Student: How does a binder grip a site where greasy aromatic rings lie right beside charged side chains? The target is a gliding motility-associated C-terminal domain-containing protein from Hymenobacter, and the binder is a nanobody, numbered sequentially rather than by an antibody scheme.

Target: MTFSAPVEVRVEPALAIFIPNIFTPNHDGKNDVFELKLQYPRTFQLQVFNRWGREVFNTSTYGDFWTGSGASEGAYYYLCRYSTDCDPAEQTVKGWISLAP

Starting nanobody: DVQLVESGGGLVQAGGSLRVSCAASGRTSDIDAMGWFRQAPGKEREFVAAIDWKPVNPYYADSVKGRFTISRDSAKNTVYLQMNSLKPEDTAVYYCAAISIYPDKDKDRFKVDFYWGQGTQVTVSS

This is the structural model for those sequences.
Amino acid sequence: MTFSAPVEVRVEPALAIFIPNIFTPNHDGKNDVFELKLQYPRTFQLQVFNRWGREVFNTSTYGDFWTGSGASEGAYYYLCRYSTDCDPAEQTVKGWISLAP
Amino acid sequence: DVQLVESGGGLVQAGGSLRVSCAASGRTSDIDAMGWFRQAPGKEREFVAAIDWKPVNPYYADSVKGRFTISRDSAKNTVYLQMNSLKPEDTAVYYCAAISIYPDKDKDRFKVDFYWGQGTQVTVSS
Repeated sequence: MTFSAPVEVRVEPALAIFIPNIFTPNHDGKNDVFELKLQYPRTFQLQVFNRWGREVFNTSTYGDFWTGSGASEGAYYYLCRYSTDCDPAEQTVKGWISLAP
Repeated sequence: DVQLVESGGGLVQAGGSLRVSCAASGRTSDIDAMGWFRQAPGKEREFVAAIDWKPVNPYYADSVKGRFTISRDSAKNTVYLQMNSLKPEDTAVYYCAAISIYPDKDKDRFKVDFYWGQGTQVTVSS
């Protein structure tokens, strides 16, 4: 809501971005990839690291996702930088994602 | 670099509680998150819980949600894991981890370093 008279400008990070916390790349058609969803993406960068700090995935293309192919089950650390048309300032979100059987 | 020292492990009966702690020393100004992993014999280290420092935000594995609570004392660079309603399957070596996030030299990407403690044994008897 960016064109109204002076009202509270809402930045709704939970509505602007969805990040799964687990995925199961077992090819059942459910949660098979680690994919982030953004509303109105402008810029996007995603990095995923294993528990030893090695980068196992990166992309600057919104819509790309990590399949976990060749990766061990367990926890991975993600770091995503993004902006949206409604909030062009770069946001950084980070957290853990579980790769499960 | 960062050094991590765990303490508070031990033997406890099923249904009991235990608190483990991890103190960080060294280049602690570079720490962005701290957390706990565990490793049972013959298994990979699995994530248990973590807490970011900026902003403060806890994360839990599904298997421990509602039973474990992670907290931090930022003045002492220490994290705690309160473990309640313990089960025999919680038996493992619990490792503290710390994470530093810093820009790559080209600034289009970040680097992440992980630091690990030596571990503390938690044994839950049935």

Tutor: It has to cover the rings without stranding charges away from water or a partner. The target's strands display F49, Y77, L79 and W96 alongside R81 and K94, and a loop adds R51, W52 and E55. Every structure here is computed, and each effect on binding comes from calculation, not experiment.

Student: Do the binder substitutions D52Q, Y59S and R109L together give stronger binding than the starting baseline?

Tutor: No, predicted binding is about the same, so the baseline stays. In CDR2, Q52 gains a hydrogen bond to the target's K94 backbone while S59 loses one. In CDR3, L109 trades a salt bridge with target E55 for contact with Q45 and Q47. Gains and losses may cancel.

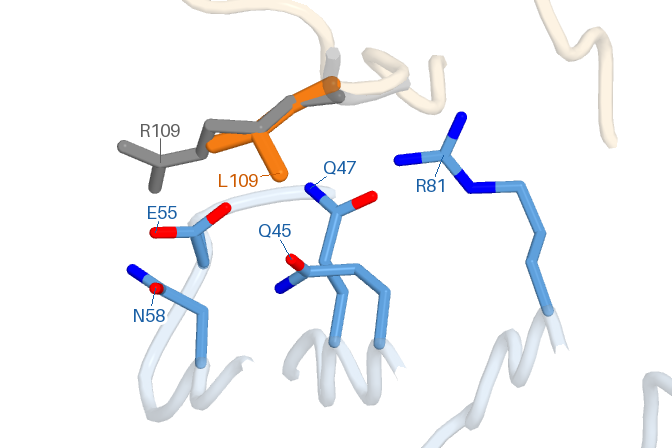
R109L near target Q45, Q47 and E55, with the old side chain gray, the new one orange and target residues blue. Each close-up shows one of several predicted models, with close polar atoms joined by dashes; the description keeps to bonds found in a majority of the models.

Student: With K54W, F110L and F114Q, is binding tighter or looser?

Tutor: Far looser, by prediction, with no reliable pose. In the baseline, CDR2's K54 only grazes target K94, but in CDR3, F110 lies against target L79 and R81, and F114 against R51, W52, G53, Y77 and W96. Losing both rings may be the cost, though no substitution is isolated.

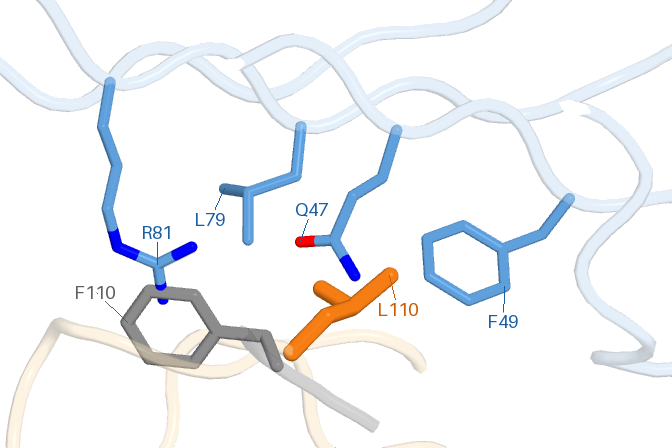
F110L beside target Q47, F49, L79 and R81.

Student: Is A33D likely to gain or lose affinity?

Tutor: Likely to gain, and it becomes the baseline. This CDR1 alanine has no steady contact, whereas aspartate touches target Y77 and hydrogen-bonds to it. A carboxylate suits a tyrosine hydroxyl, which plausibly helps, although other contacts rearrange too, with binder D52 forming a salt bridge to target K94.

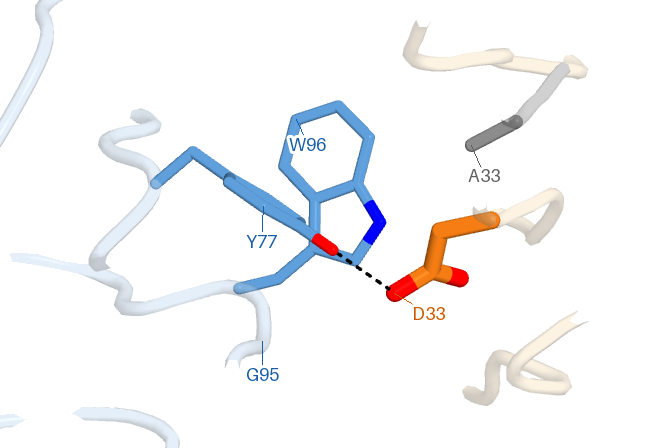
A33D beside target Y77, G95 and W96.

Student: Is Y59M bad news for binding?

Tutor: The prediction is neutral, so the baseline stands. Binder Y59 now rests against target G95 and W96 and hydrogen-bonds to the W96 backbone. Methionine merely brushes G95, suggesting those contacts add little.

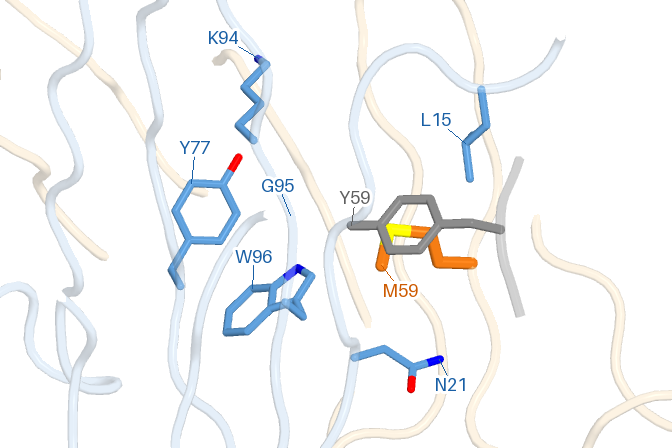
Y59M near target G95 and W96.

Student: Any benefit from F110H?

Tutor: No predicted benefit or harm, and it is not kept. Histidine preserves the backbone hydrogen bond to target Q47 and the contact with L79 and R81. It adds a hydrogen bond to R81, without evident reward.

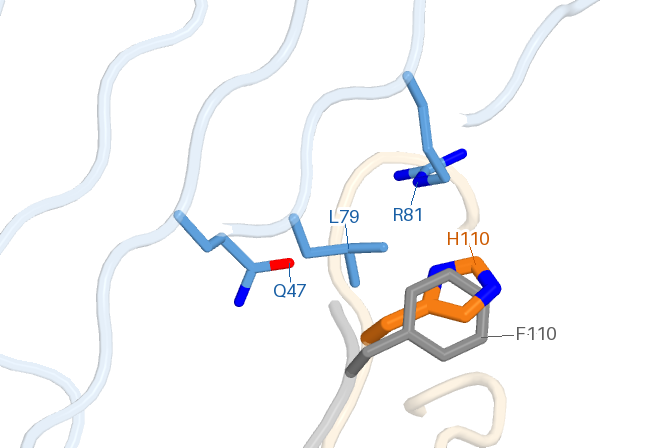
F110H with target Q47, L79 and R81.

Student: Is Y59F harmful or helpful?

Tutor: Neither, in the model, so tyrosine stays. Phenylalanine touches target N21 and W96 but lacks the hydroxyl, and the hydrogen bond to W96 goes. That bond appears dispensable.

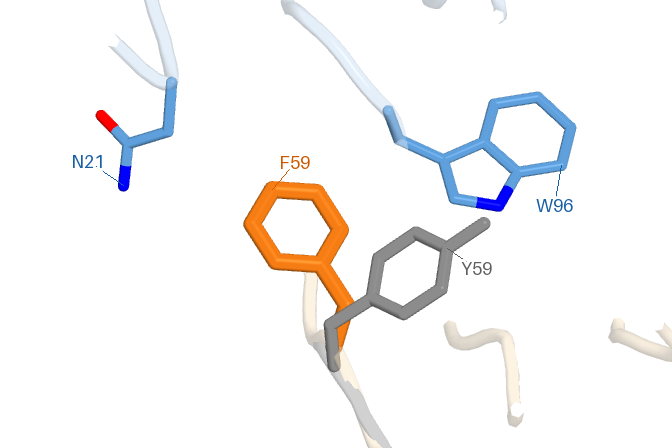
Y59F near target N21 and W96, with the old binder laid onto the new pose.

Student: Does Y59I strengthen binding?

Tutor: No, computed binding roughly matches the baseline, which remains. Isoleucine loses the contacts with target G95 and W96 and finds no steady replacement, so even the ring seems optional.

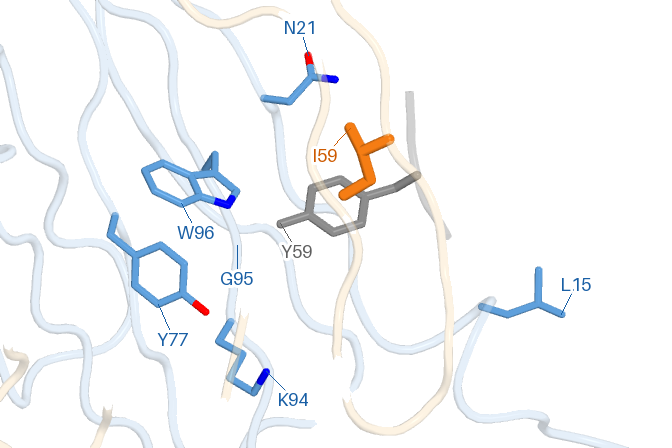
Y59I near target K94, G95 and W96.

Student: Do D52K, I99Y and V112M together tighten or loosen binding?

Tutor: They are predicted to loosen it greatly and are dropped. Binder position 52 swaps its salt bridge with target K94 for a backbone hydrogen bond, placing lysine near lysine. In CDR3, Y99 keeps target W96 but loses Y77, while M112 adds Y77 to its F49 contact. Charge repulsion is one possible cause, but the substitutions cannot be separated.

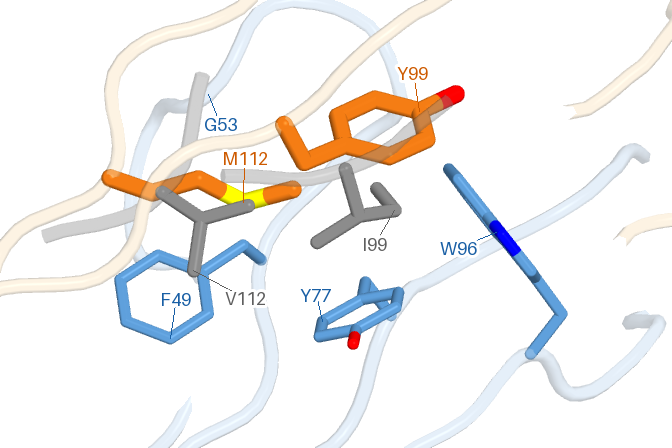
V112M and I99Y with target F49, G53, Y77 and W96.

Student: Should I99S, V112F and F114L gain or lose affinity?

Tutor: A large loss is expected, and no trustworthy pose emerges. In the baseline these residues cover target F49, Y77 and W96. Shrinking two while enlarging the other may spoil the fit over those rings.

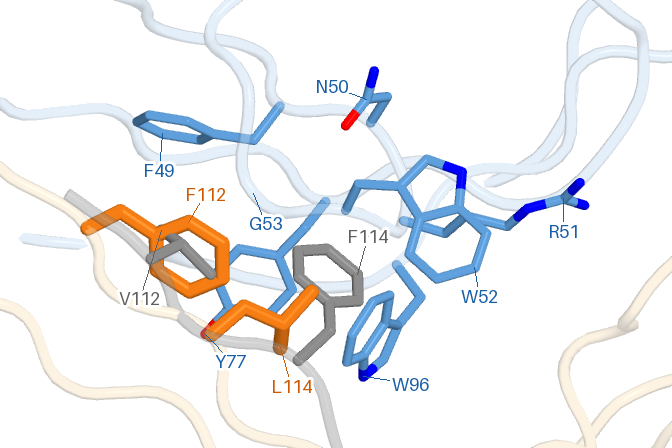
F114L and V112F near target F49, R51, Y77 and W96.

Student: Is R109Y bad news?

Tutor: Yes, predicted binding suffers, so arginine stays. Tyrosine touches target Q45 but gives up Q47 and the E55 salt bridge. That bridge may not be the whole explanation, since the earlier combination containing R109L loses it without a net cost.

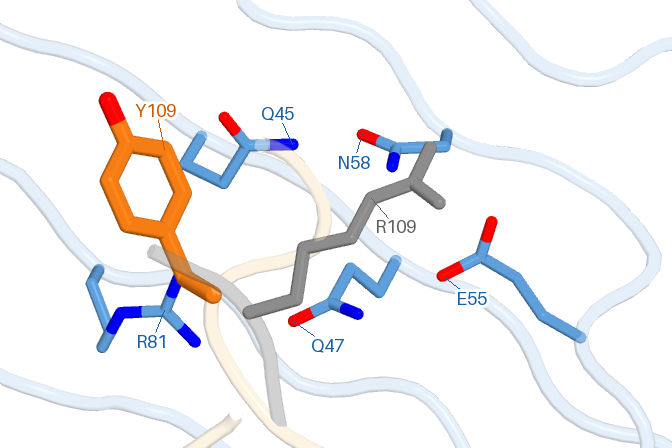
R109Y near target Q45, Q47 and E55.

Student: Any benefit from Y59A, F110L and F114N together?

Tutor: None: the set is a severe predicted liability, with no dependable pose. Position 59 has been tolerant, so suspicion falls on the rings lost from beside target L79 and Y77. As in the second round, binder positions 110 and 114 change together, and neither can be singled out.

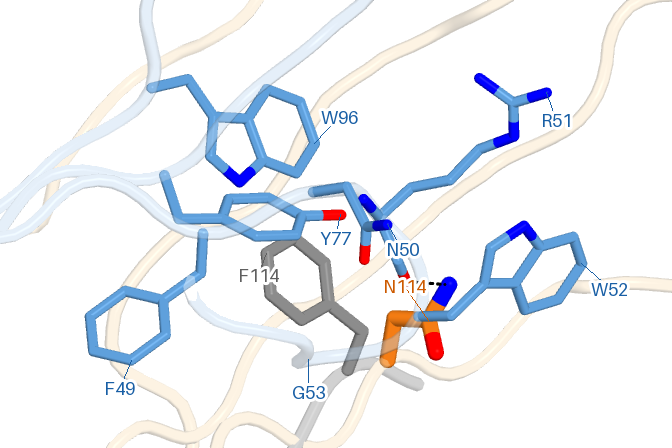
F114N near target R51, G53, Y77 and W96.

Student: Is F110Y helpful or harmful?

Tutor: Apparently neither, by prediction, and the baseline holds. Tyrosine makes the same contacts with target Q47, L79 and R81. Phenylalanine, histidine and tyrosine all serve, suggesting that a flat ring suits this spot.

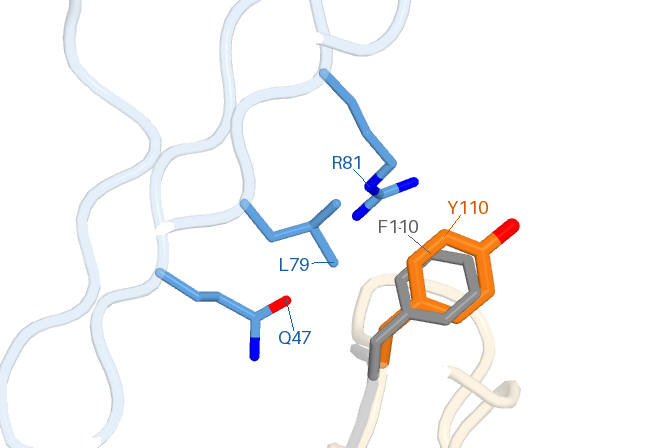
F110Y with target Q47, L79 and R81.

Student: Does Y59V bring stronger binding?

Tutor: No, modelled binding is about level, so it is not adopted. Valine leaves target G95 and W96 and only skims N21, again suggesting that this position contributes little.

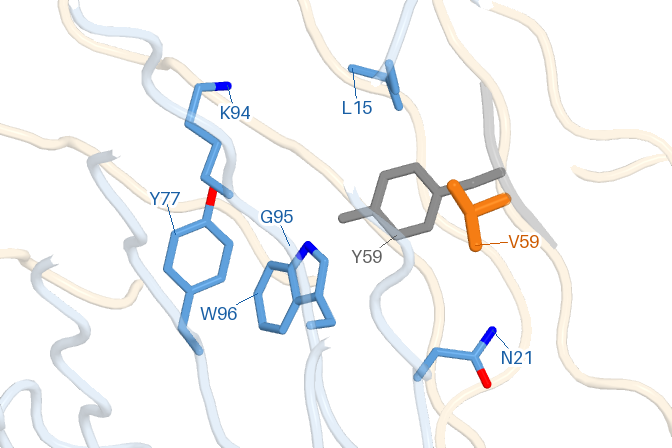
Y59V near target N21, G95 and W96.

Student: Does the I101E variant bind more tightly or more loosely?

Tutor: More loosely, in the prediction, so isoleucine stays. This CDR3 residue touches target L79 and K94. Glutamate keeps both, adding a salt bridge to K94 and a hydrogen bond to Y77, but binder D33 loses its own bond to Y77. The acids may compete, and shielding a charge from water beside L79 may cost more than it returns.

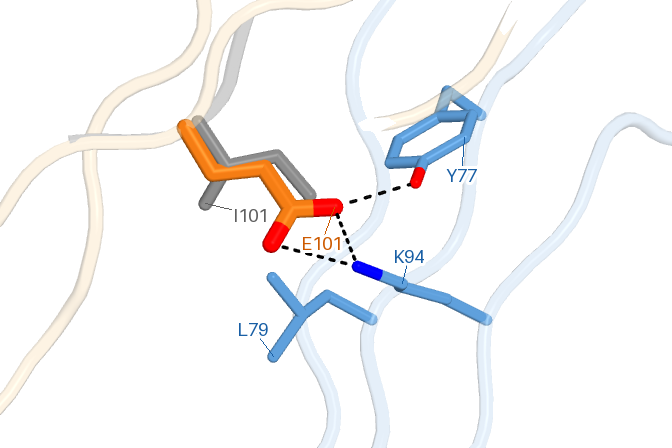
I101E with target Y77, L79 and K94.

Student: Are I99F, P103L and F114V together likely to gain or lose affinity?

Tutor: Likely to gain, and this becomes the baseline. Within CDR3, F99 keeps target W96 but leaves Y77, L103 just reaches R81 where proline has no steady contact, and V114 touches W52 in place of phenylalanine's broad patch. The pose shifts: binder D33 forms a salt bridge with target K94, and framework F37 and R45 engage target R51. The new seating may explain the gain, but no single substitution earns the credit. Evidently 114 need not always be aromatic.

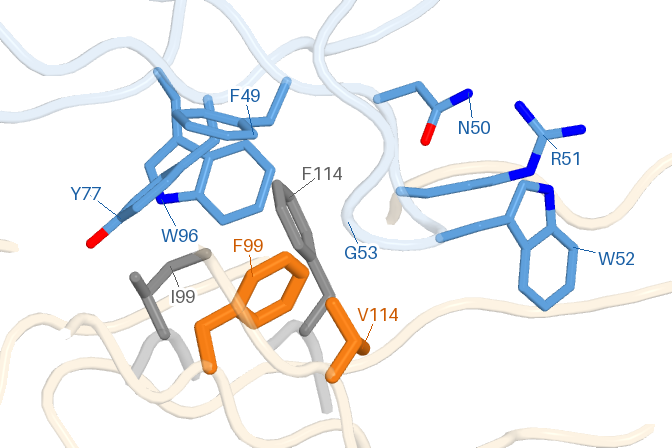
F114V and I99F with target R51, W52, Y77 and W96.

Student: Is I101Y bad news for binding?

Tutor: No, predicted binding rises, and it joins the baseline. Isoleucine here touches target Y77 and L79, while tyrosine spans L79 and K94. Binder F99 also picks up target R51. An uncharged ring can cover both leucine and the lysine's hydrocarbon stem, which may be why it fares better than glutamate.

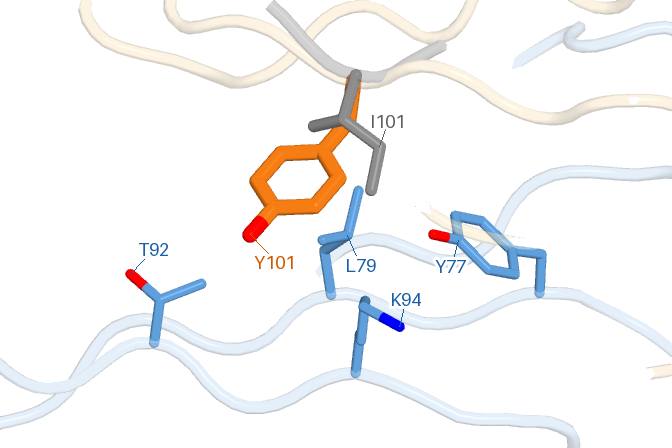
I101Y with target Y77, L79, T92 and K94.

Student: Any benefit from V114E?

Tutor: None. Predicted binding falls sharply and no credible pose remains, so valine stays. It rests against target W52, and a carboxylate probably sits poorly against that ring, even with R51 nearby.

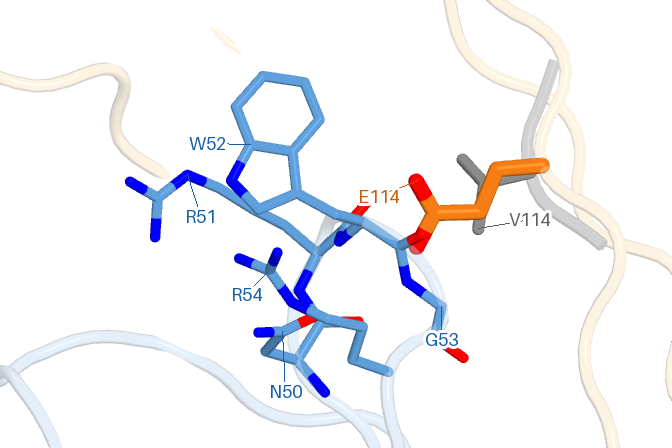
V114E near target R51 and W52, with the variant laid onto the earlier design's pose.

Student: Is D108N harmful or helpful?

Tutor: Neither, as computed, so aspartate stays. In CDR3 it has a salt bridge to target R81 and backbone hydrogen bonds to Q45 and R81. Asparagine makes do with hydrogen bonding to R81, so the charge seems unnecessary.

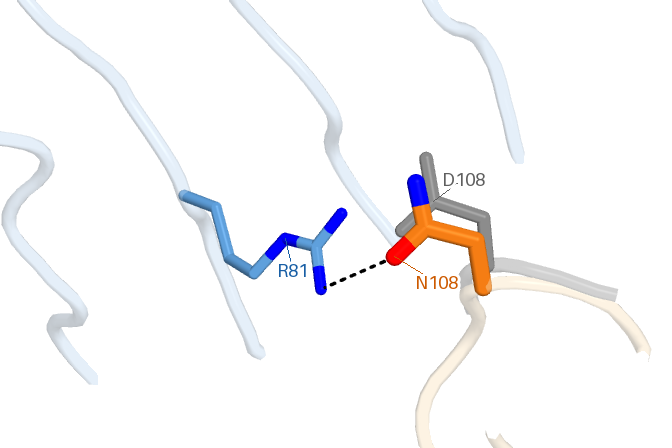
D108N beside target R81.

Student: Which design is best overall?

Tutor: The one carrying A33D, I99F, I101Y, P103L and F114V. It is predicted to bind far better than the start, with a confidently modelled interface.

Final nanobody: DVQLVESGGGLVQAGGSLRVSCAASGRTSDIDDMGWFRQAPGKEREFVAAIDWKPVNPYYADSVKGRFTISRDSAKNTVYLQMNSLKPEDTAVYYCAAFSYYLDKDKDRFKVDVYWGQGTQVTVSS

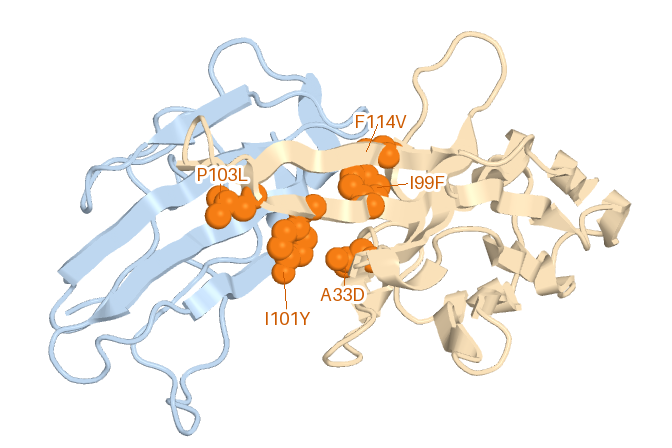
The final complex, with the target pale blue, the binder pale orange and side chains that differ from the start as orange spheres.

Student: What does this target want from a binder?

Tutor: The predictions favor a nonpolar cover for its rings, with well-placed polar partners. Binder F37, F47 and F99 cover target W96, V112 meets F49 and Y77, and V114 and W116 meet W52. They favor aspartate at binder position 33 for target Y77 and K94, tyrosine at 101 over L79 and K94, and a flat ring at 110 against L79 and R81. R109 is worth keeping opposite target E55, while position 59 is permissive and 108 needs no charge.

They disfavor glutamate at 101 or 114 and tyrosine at 109. Lysine at 52 and leucine at 110 are suspect, though seen only in combinations. An added hydrogen bond or salt bridge does not by itself guarantee better predicted binding.